# Side-chain replacements in an antibody Fv against bacterial acylphosphatase

The target is a bacterial acylphosphatase: MVILKAKIYGKVQGVWFRKYTYDFAKCIGLVGIVKNLEDGSVLAKVSGRDDKLEQFKEFLVKGSPDSRVDKIDYSWQDSSTEYLTFEIES

The starting Fv, numbered sequentially along each chain, is: VH: EVQLVQSGAEVKKPGSSVKVSCKASGGSVKYSDISWVRQAPGQGLEWMGAIVFLIGIPNYAQKFQGRVTITADESTSTAYMELSSLRSEDTAVYYCARKILGERLPDYWGQGTLVTVSS VL: NFMLTQPHSVSESPGKTVTISCTRSSGNIGNTYVQWYQQRPGSAPTTVIYEDDERPSGVPDRFSGSIDSSSNSASLTISGLKTEDEADYYCQSSEPDGPVAVFGGGTKLTVL

A model of the two together, with the target as the first chain:
């Protein structure tokens, strides 16, 4: 499975970022995960149609209402993991 | 400047419903979060819920869960708040407030809508 | 759930400085943004501080916001008090784990 990996930096924890990301990903039919990292960043791993992945990138730049997104690092990953849904991980 | 215009004052009977509108102007509403806040006479501000136009999935305060429905119509740039099973305690001014996602700007408030619930 | 506690009222003379506190009952206040609103009688609230310490355009620099993690509180400070500052002031913050906002009970500022 080809996965878009995004590492999101800023005021992105404690501001419902994962919840809004989850809701949007489900809304547009993407699969993957979103989780908080120990360094204060958020990690999203997402798979789906290219046009939906572009919409997802646009959303991540905006963030949740109370967030402040300073930087996003993107990479592509070829993984044996196959996501069937989009989930929030701890 | 962002402007929010709310629907006019309403007088309602107990047990009925009210639907208040909040129309946003000043460009695309795609990335707008609309919150609903009420204020009973002589009382403080009370958050009811919110919705982002792009997502269309509302979030509600626990107190109002089951009685409030918040929706957004991007095509008309209008958000709605419907409160059902009205009681006299629901008499309040109902405000909408808009925050634009991804911008370092304050939220902006509508003018308020007085809803009076009386027999 | 958490509460934001504000003093019911504060008063001070014109030209002096007042500080309105906003104490969070649970969870770390530094993990979310705090907003401050001014409401004059008969008017909608207006934002005087957002994102803890940012002033909207048109708000005088005598309004400032701060966070004190040790007391788990936010403060609105108004220096050089003017009679037009007499209003109700509300703090607002959010649950860190869900998109639920909470307002403080409000503080009536009297300028004597």
């Amino acid at each position: 499975m080809v996965i878009l990996k995004a590492k999101i930096y800023g005021k992105v924890q404690g501001v419902w970022f994962r919840k809004y990301t989850y809701d949007f990903a489900k809304c547009i039919g993407l699969v993957g995960i979103v989780k908080n990292l120990e360094d204060g960043s958020v990690l999203a791993k997402v798979s789906g149609r290219d046009d939906k992945l572009e919409q997802f990138k646009e959303f991540l730049v905006k963030g949740s209402p109370d967030s402040r997104v300073d930087k996003i690092d993107y990479s592509w990953q070829d993984s044996s993991t196959e996501y069937l849904t989009f989930e929030i991980e701890s | 400047e962002v402007q929010l215009v709310q629907s006019g004052a309403e007088v309602k009977k107990p047990g009925s419903s009210v639907k208040v509108s909040c129309k946003a102007s000043g460009g695309s509403v795609k990335y707008s979060d609309i919150s609903w806040v009420r204020q009973a006479p002589g009382q403080g501000l009370e958050w009811m819920g919110a919705i982002v136009f792009l997502i269309g999935i509302p979030n509600y305060a626990q107190k109002f869960q089951g009685r409030v429905t918040i929706t957004a119509d991007e095509s008309t740039s209008t958000a709605y708040m419907e409160l059902s099973s009205l009681r006299s305690e629901d008499t309040a001014v109902y405000y909408c407030a808009r925050k634009i996602l991804g911008e370092r700007l304050p939220d902006y408030w509508g003018q308020g809508t007085l809803v009076t619930v009386s027999s | 759930n958490f509460m934001l506690t504000q003093p019911h009222s504060v008063s001070e003379s014109p030209g002096k400085t007042v500080t309105i506190s906003c104490t969070r009952s649970s969870g770390n206040i530094g993990n979310t943004y705090v907003q401050w609103y001014q409401q004059r009688p008969g008017s909608a609230p207006t934002t005087v501080i957002y994102e803890d310490d940012e002033r909207p355009s048109g708000v005088p620099d005598r309004f400032s916001g701060s966070i004190d993690s040790s007391s788990n509180s936010a403060s609105l400070t108004i220096s050089g008090l003017k009679t037009e500052d007499e209003a109700d002031y509300y703090c607002q913050s959010s649950e860190p784990d869900g998109p639920v906002a909470v307002f403080g009970g409000g503080t009536k500022l009297t300028v004597l």

Every structure and effect reported here rests on computational prediction, not measurement.

## The light-chain loops and their heavy-chain neighbours

With light-chain Y33F in round 1, the Fv is predicted to bind the target much as before. The CDR-L1 tyrosine lies against target K11 and D66, and the phenylalanine against target K11 and R68. The hydroxyl therefore seems to add little in this background. The starting design remains the incumbent, the best design so far and the parent of the next variant.

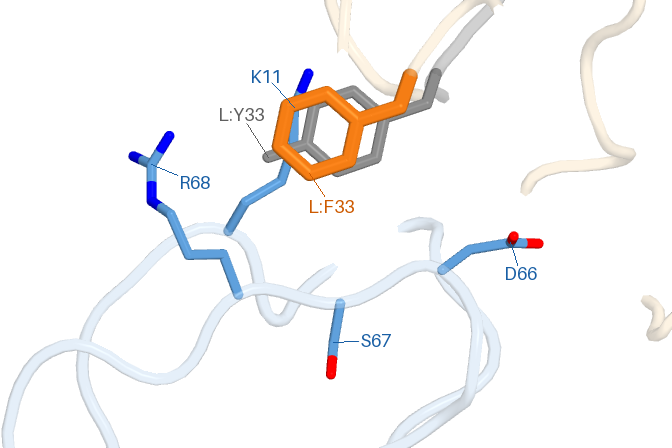
Light-chain Y33F, with the old side chain in gray, the new one in orange, and target K11, D66, S67 and R68 in blue. Each close-up shows one of several predicted models, with close polar atoms joined by dashes; the text follows the consensus of the predictions, so the two can differ.

For the round 2 variant, heavy-chain Y31V + light-chain P96L, predicted affinity declines sharply. The Fv adopts a different pose: heavy-chain position 31 in CDR-H1 moves from target K62 to Y20, and light-chain position 96 in CDR-L3 leaves target G14 for a backbone hydrogen bond to T85. Either the aromatic ring or the rigid proline may help set the original orientation.

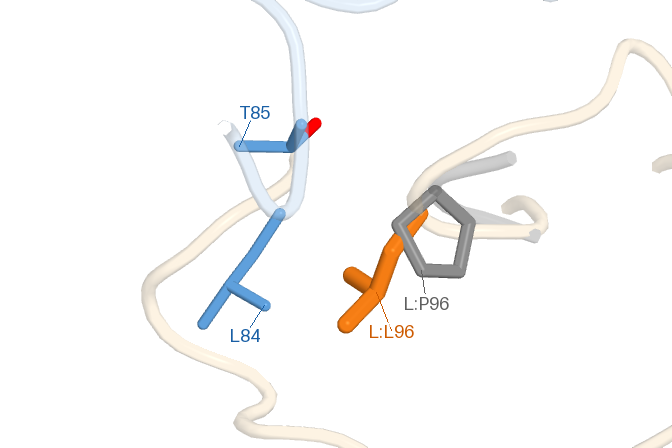
Light-chain P96L near target L84 and T85, with the old binder laid onto the new pose.

Round 3 concerns heavy-chain V52Y + L101F, which greatly harms modelled binding. In the incumbent, heavy-chain V52 in CDR-H2 meets target Y20, and heavy-chain L101 in CDR-H3 meets target P65. The variant cannot be placed reliably, so crowding by the larger aromatic side chains is only a possible cause.

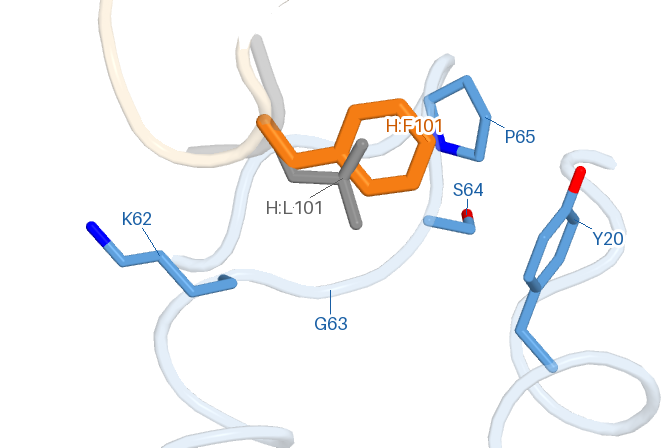
Heavy-chain L101F with target Y20 and K62 through P65.

After heavy-chain G102E + light-chain Y33V in round 4, the Fv is expected to hold the target far more loosely than the incumbent does. Heavy-chain G102 forms a main-chain hydrogen bond with the backbone of target K62, while light-chain Y33 contacts target K11 and D66. No dependable pose emerges for the variant. Glycine may permit a close backbone approach that glutamate obstructs, although this round does not separate the replacements.

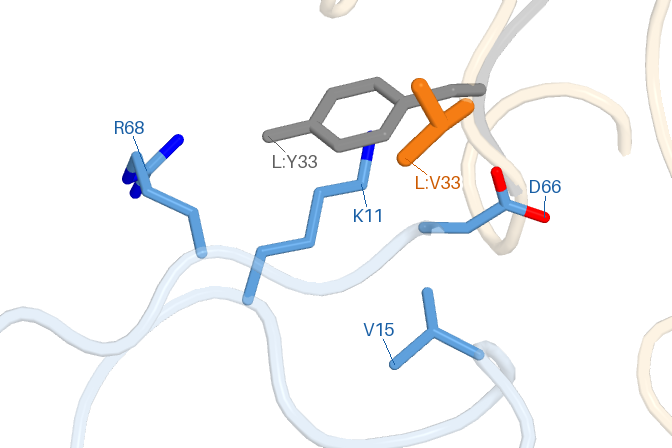
Light-chain Y33V with target K11, V15, D66 and R68.

With light-chain Y33V + G98E in round 5, the Fv is predicted to bind more avidly, and the variant becomes the incumbent. The valine retains contact with target K11 and D66, and the CDR-L3 glutamate keeps the backbone hydrogen bond to target W16. Elsewhere, heavy-chain L101 gains contact with target K62, while light-chain S94 loses its hydrogen bond to target D66. These shifts do not clearly explain the gain. Because valine is tolerated here, heavy-chain G102E is the likelier cause of the previous decline.

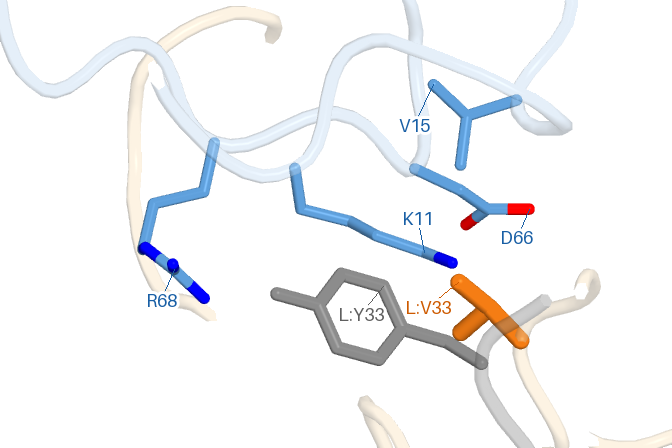
Light-chain Y33V in round 5, beside target K11, V15, D66 and R68.

## CDR-H1 and CDR-H2 on the target helices

For the round 6 variant, heavy-chain L54G + light-chain P96A, computed affinity falls steeply. Heavy-chain L54 rests against F24 on a target helix, whereas glycine only grazes target F24 and C27. Likewise, the proline's contact with target G14 gives way to a faint alanine contact with target G14 and W16. Lost nonpolar packing and greater loop flexibility are plausible causes. Among other shifts, heavy-chain R104 leaves target R68, and light-chain D97 loses a salt bridge to target R18.

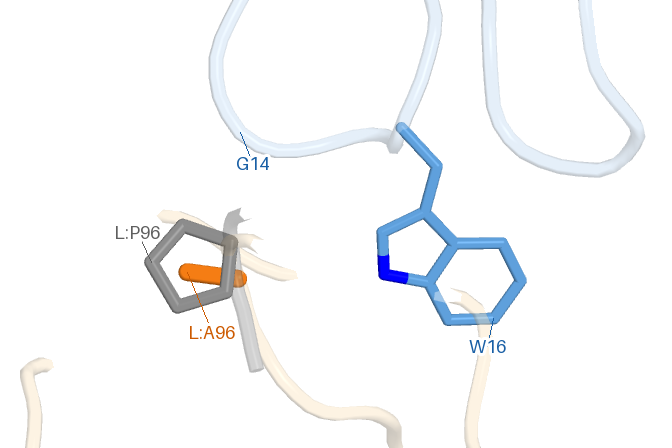
Light-chain P96A with target G14 and W16.

Round 7 turns to heavy-chain L54V alone, which helps predicted binding and is carried forward. The shorter, branched valine still reaches target F24. Nearby, heavy-chain K30 gains a salt bridge to target E58, and heavy-chain Y31 both lies against that glutamate and hydrogen bonds to it. A compact side chain may preserve the hydrophobic contact while letting CDR-H1 settle against the helix. The bridge from light-chain D97 to target R18 is again lost, so it appears dispensable.

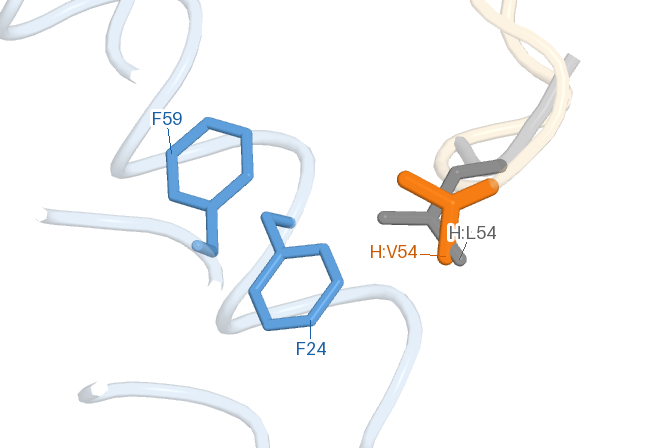
Heavy-chain L54V with target F24 and F59.

After heavy-chain Y31K + light-chain E95Y in round 8, the modelled hold on the target is much looser than the incumbent's. Heavy-chain Y31 hydrogen bonds to target E58 and spreads across E58, F59 and K62, whereas light-chain E95 only brushes target W16. The variant has no reliable placement. Lysine could in principle pair with target E58, but it lacks the ring's broad surface and may be repelled by target K62. The light-chain replacement could also contribute.

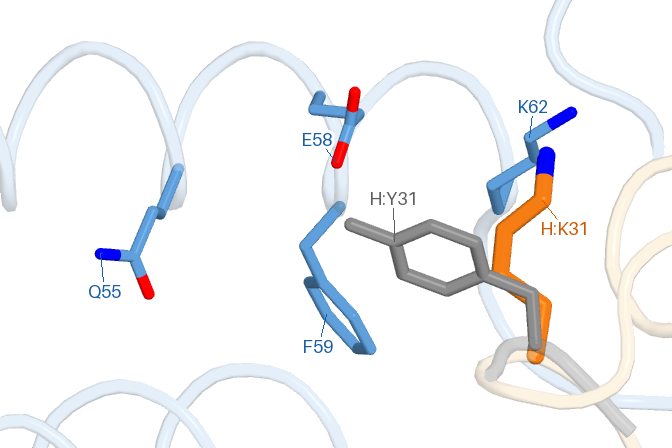
Heavy-chain Y31K near target Q55, E58, F59 and K62, with the variant laid onto the earlier design's pose.

With heavy-chain V54W + light-chain E95I in round 9, the Fv is predicted to bind far less avidly. Tryptophan extends beyond target F24 to E58 and F59, but heavy-chain Y31 and I55 both lose contact with target F59. The large ring may thus gain its surface at its neighbours' expense. The isoleucine makes a backbone hydrogen bond to target W16, and its share in the decline is unresolved.

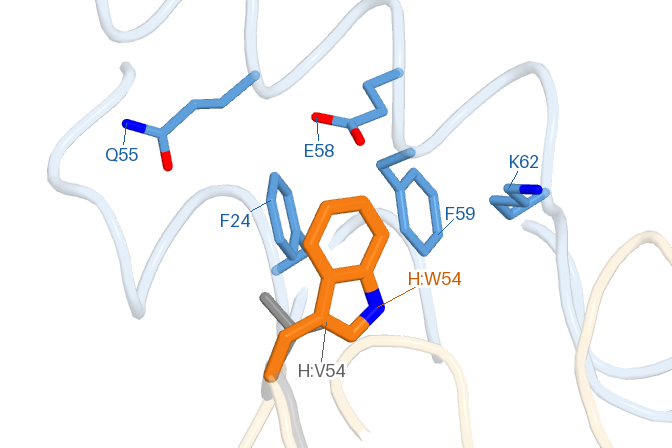
Heavy-chain V54W with target F24, Q55, E58, F59 and K62.

## The target loops around W16 and P65

For the round 10 variant, light-chain V33I + P99L, expected affinity drops markedly. In the incumbent, light-chain V33 touches target D66, and light-chain P99 sits against the rings of target W16 and Y20. The variant's pose is uncertain. Proline both restrains a loop and stacks well on aromatic rings, so its loss is a reasonable suspect, though the added bulk of isoleucine cannot be excluded.

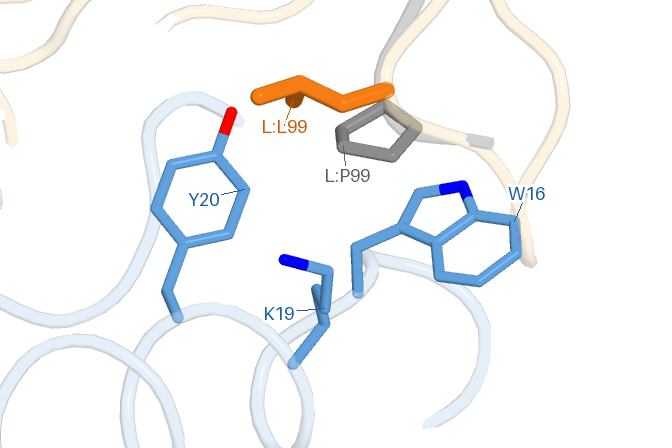
Light-chain P99L near target W16, K19 and Y20, with the variant laid onto the earlier design's pose.

Round 11 brings heavy-chain K99I + L101E, which severely hurts computed binding. Both original CDR-H3 residues contact target P65, and the leucine also meets target K62. The new complex cannot be modelled with confidence. Burying a carboxylate against proline may be costly even with a lysine nearby, and branched isoleucine may not reproduce the reach of the side chain it replaces.

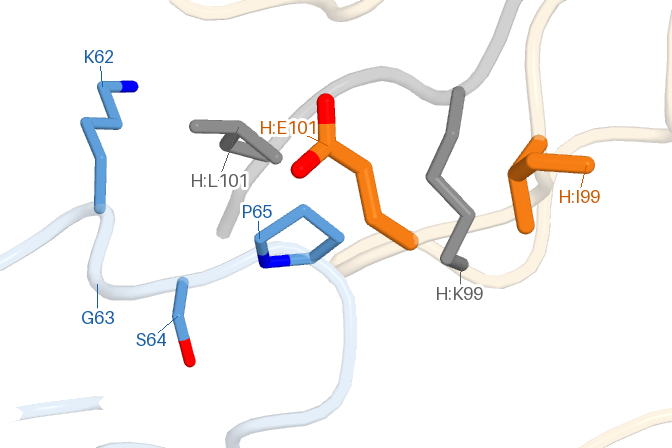
Heavy-chain K99I + L101E near target K62 through P65, with the variant laid onto the earlier design's pose.

After light-chain T32Q + V33Y in round 12, the Fv is predicted to hold the target more tightly than the incumbent does, and both replacements are kept. Light-chain T32 has no consistent target contact, but the longer glutamine hydrogen bonds to the backbone of target G14. The restored tyrosine exchanges valine's contact with target D66 for packing against target K11 and a hydrogen bond to target R68. Greater polar reach at either position could account for the gain.

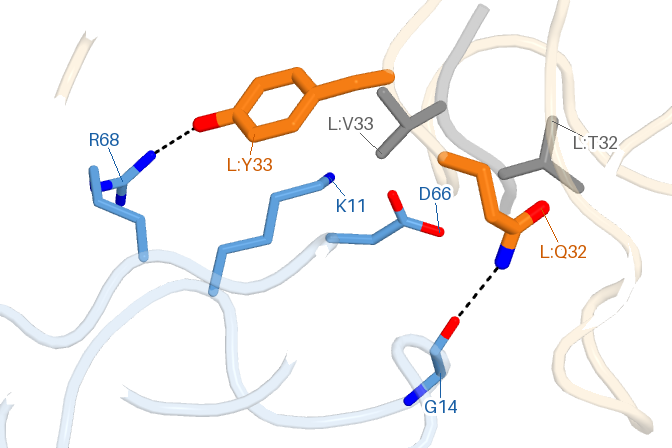
Light-chain T32Q + V33Y with target K11, G14, D66 and R68.

With heavy-chain K99L + light-chain Y33Q in round 13, the Fv is expected to bind much less avidly. The replacements remove the lysine beside target P65 and the tyrosine that engages target K11 and R68, and no trustworthy pose results. Glutamine can form hydrogen bonds but offers no ring for packing. As in round 11, a nonpolar replacement of heavy-chain K99 accompanies a large decline, though neither round isolates it.

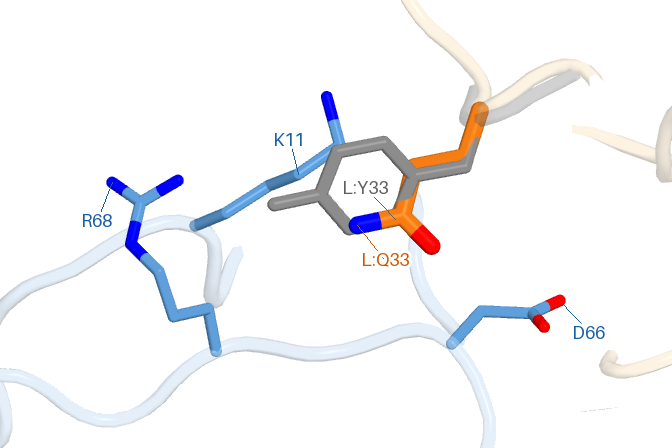
Light-chain Y33Q near target K11, D66 and R68, with the variant laid onto the earlier design's pose.

## Across the interface from CDR-H1 to CDR-L1

For the round 14 variant, heavy-chain Y31W, predicted affinity holds about steady, and the incumbent stays. Tryptophan preserves the hydrogen bond to target E58 and the packing against E58, F59 and K62, and it also reaches target F24. Heavy-chain I55 meanwhile loses contact with target Y20 and F59, which may offset the added surface.

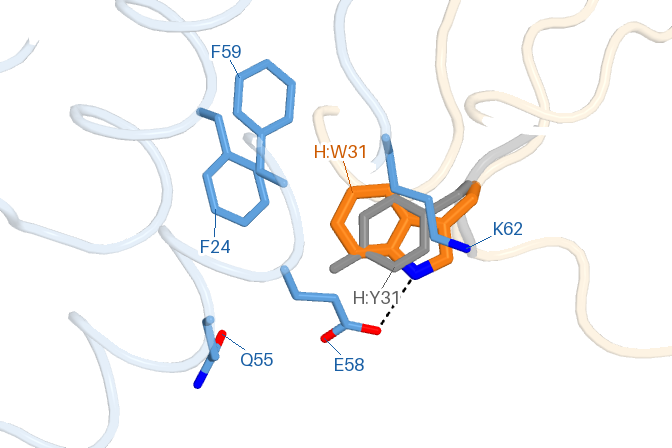
Heavy-chain Y31W with target F24, Q55, E58, F59 and K62.

Round 15 concerns heavy-chain D33K + light-chain Q32S, which hurts modelled binding. The pose changes, and heavy-chain position 33 moves from target P65 to C27. The short serine makes no lasting contact where glutamine bonds to the backbone of target G14. The charge reversal, the lost hydrogen bond or both may unsettle the original arrangement.

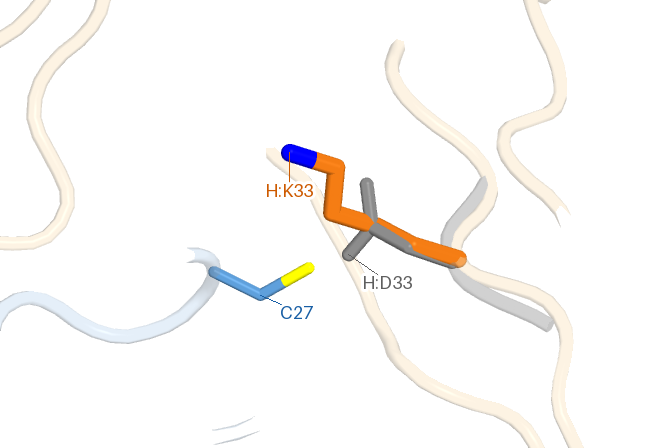
Heavy-chain D33K near target C27, with the old binder laid onto the new pose.

After heavy-chain V54P + light-chain Y33R in round 16, the Fv is computed to hold the target far more loosely than the incumbent does. Proline still touches target F24. Arginine keeps contact with target K11 and hydrogen bonds to the backbone of target D66, but it places a positive charge beside target R68, the tyrosine's former partner. Light-chain N31, Q32 and E95 lose their hydrogen bonds to target K11, G14 and W16, respectively. Repulsion may displace the light-chain loops, and proline may also strain CDR-H2.

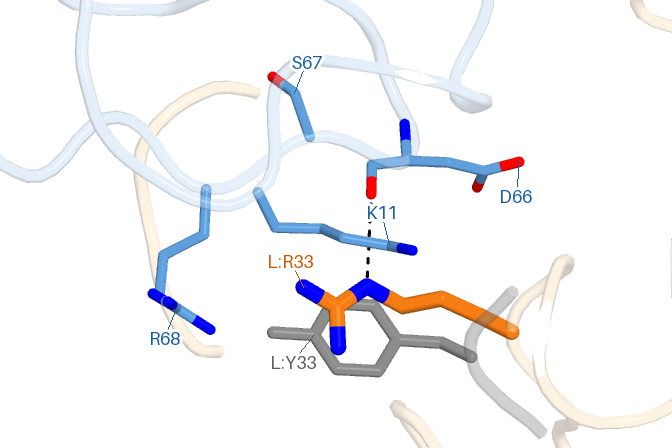
Light-chain Y33R with target K11, D66, S67 and R68.

## The whole interface

The best design is the round 12 variant, whose predicted binding is far better than that of the start and whose interface is modelled with confidence. It differs from the start by heavy-chain L54V and light-chain T32Q + G98E, with light-chain position 33 back at tyrosine.

Its sequence is: VH: EVQLVQSGAEVKKPGSSVKVSCKASGGSVKYSDISWVRQAPGQGLEWMGAIVFVIGIPNYAQKFQGRVTITADESTSTAYMELSSLRSEDTAVYYCARKILGERLPDYWGQGTLVTVSS VL: NFMLTQPHSVSESPGKTVTISCTRSSGNIGNQYVQWYQQRPGSAPTTVIYEDDERPSGVPDRFSGSIDSSSNSASLTISGLKTEDEADYYCQSSEPDEPVAVFGGGTKLTVL

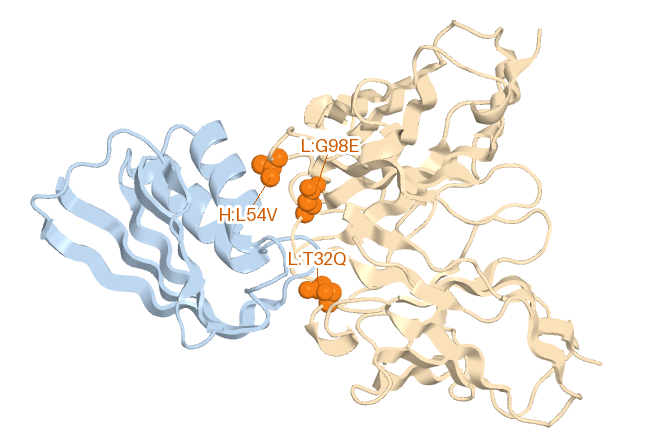
The final complex, with the target in pale blue, the binder in pale orange and the side chains that differ from the start as orange spheres.

On the target helices, the predictions favor compact hydrophobic side chains. Heavy-chain V52, V54 and I55 together cover target Y20, F24 and F59, and valine outranks leucine at position 54. Heavy-chain position 31 suits an aromatic hydrogen-bond donor, tyrosine or tryptophan, which joins heavy-chain K30 in engaging target E58.

Around target K62 and P65, the predictions favor retaining heavy-chain D33, K99 and L101 for packing and G102 for its backbone hydrogen bond. On the light chain, they favor the long polar Q32 toward target G14 and the aromatic Y33 toward target K11 and R68. Target W16 is met by the ring of light-chain P99 and by backbone hydrogen bonds involving light-chain E95 and E98.

The predictions disfavor glycine, proline or tryptophan at heavy-chain position 54, added aromatic bulk at heavy-chain positions 52 and 101, and acidic residues at heavy-chain positions 101 and 102. They also weigh against reversing the charge of heavy-chain D33, removing the CDR-L3 prolines, and placing a positive light-chain residue 33 beside target R68. All of these cautions come from paired replacements, so the part played by each position remains an inference.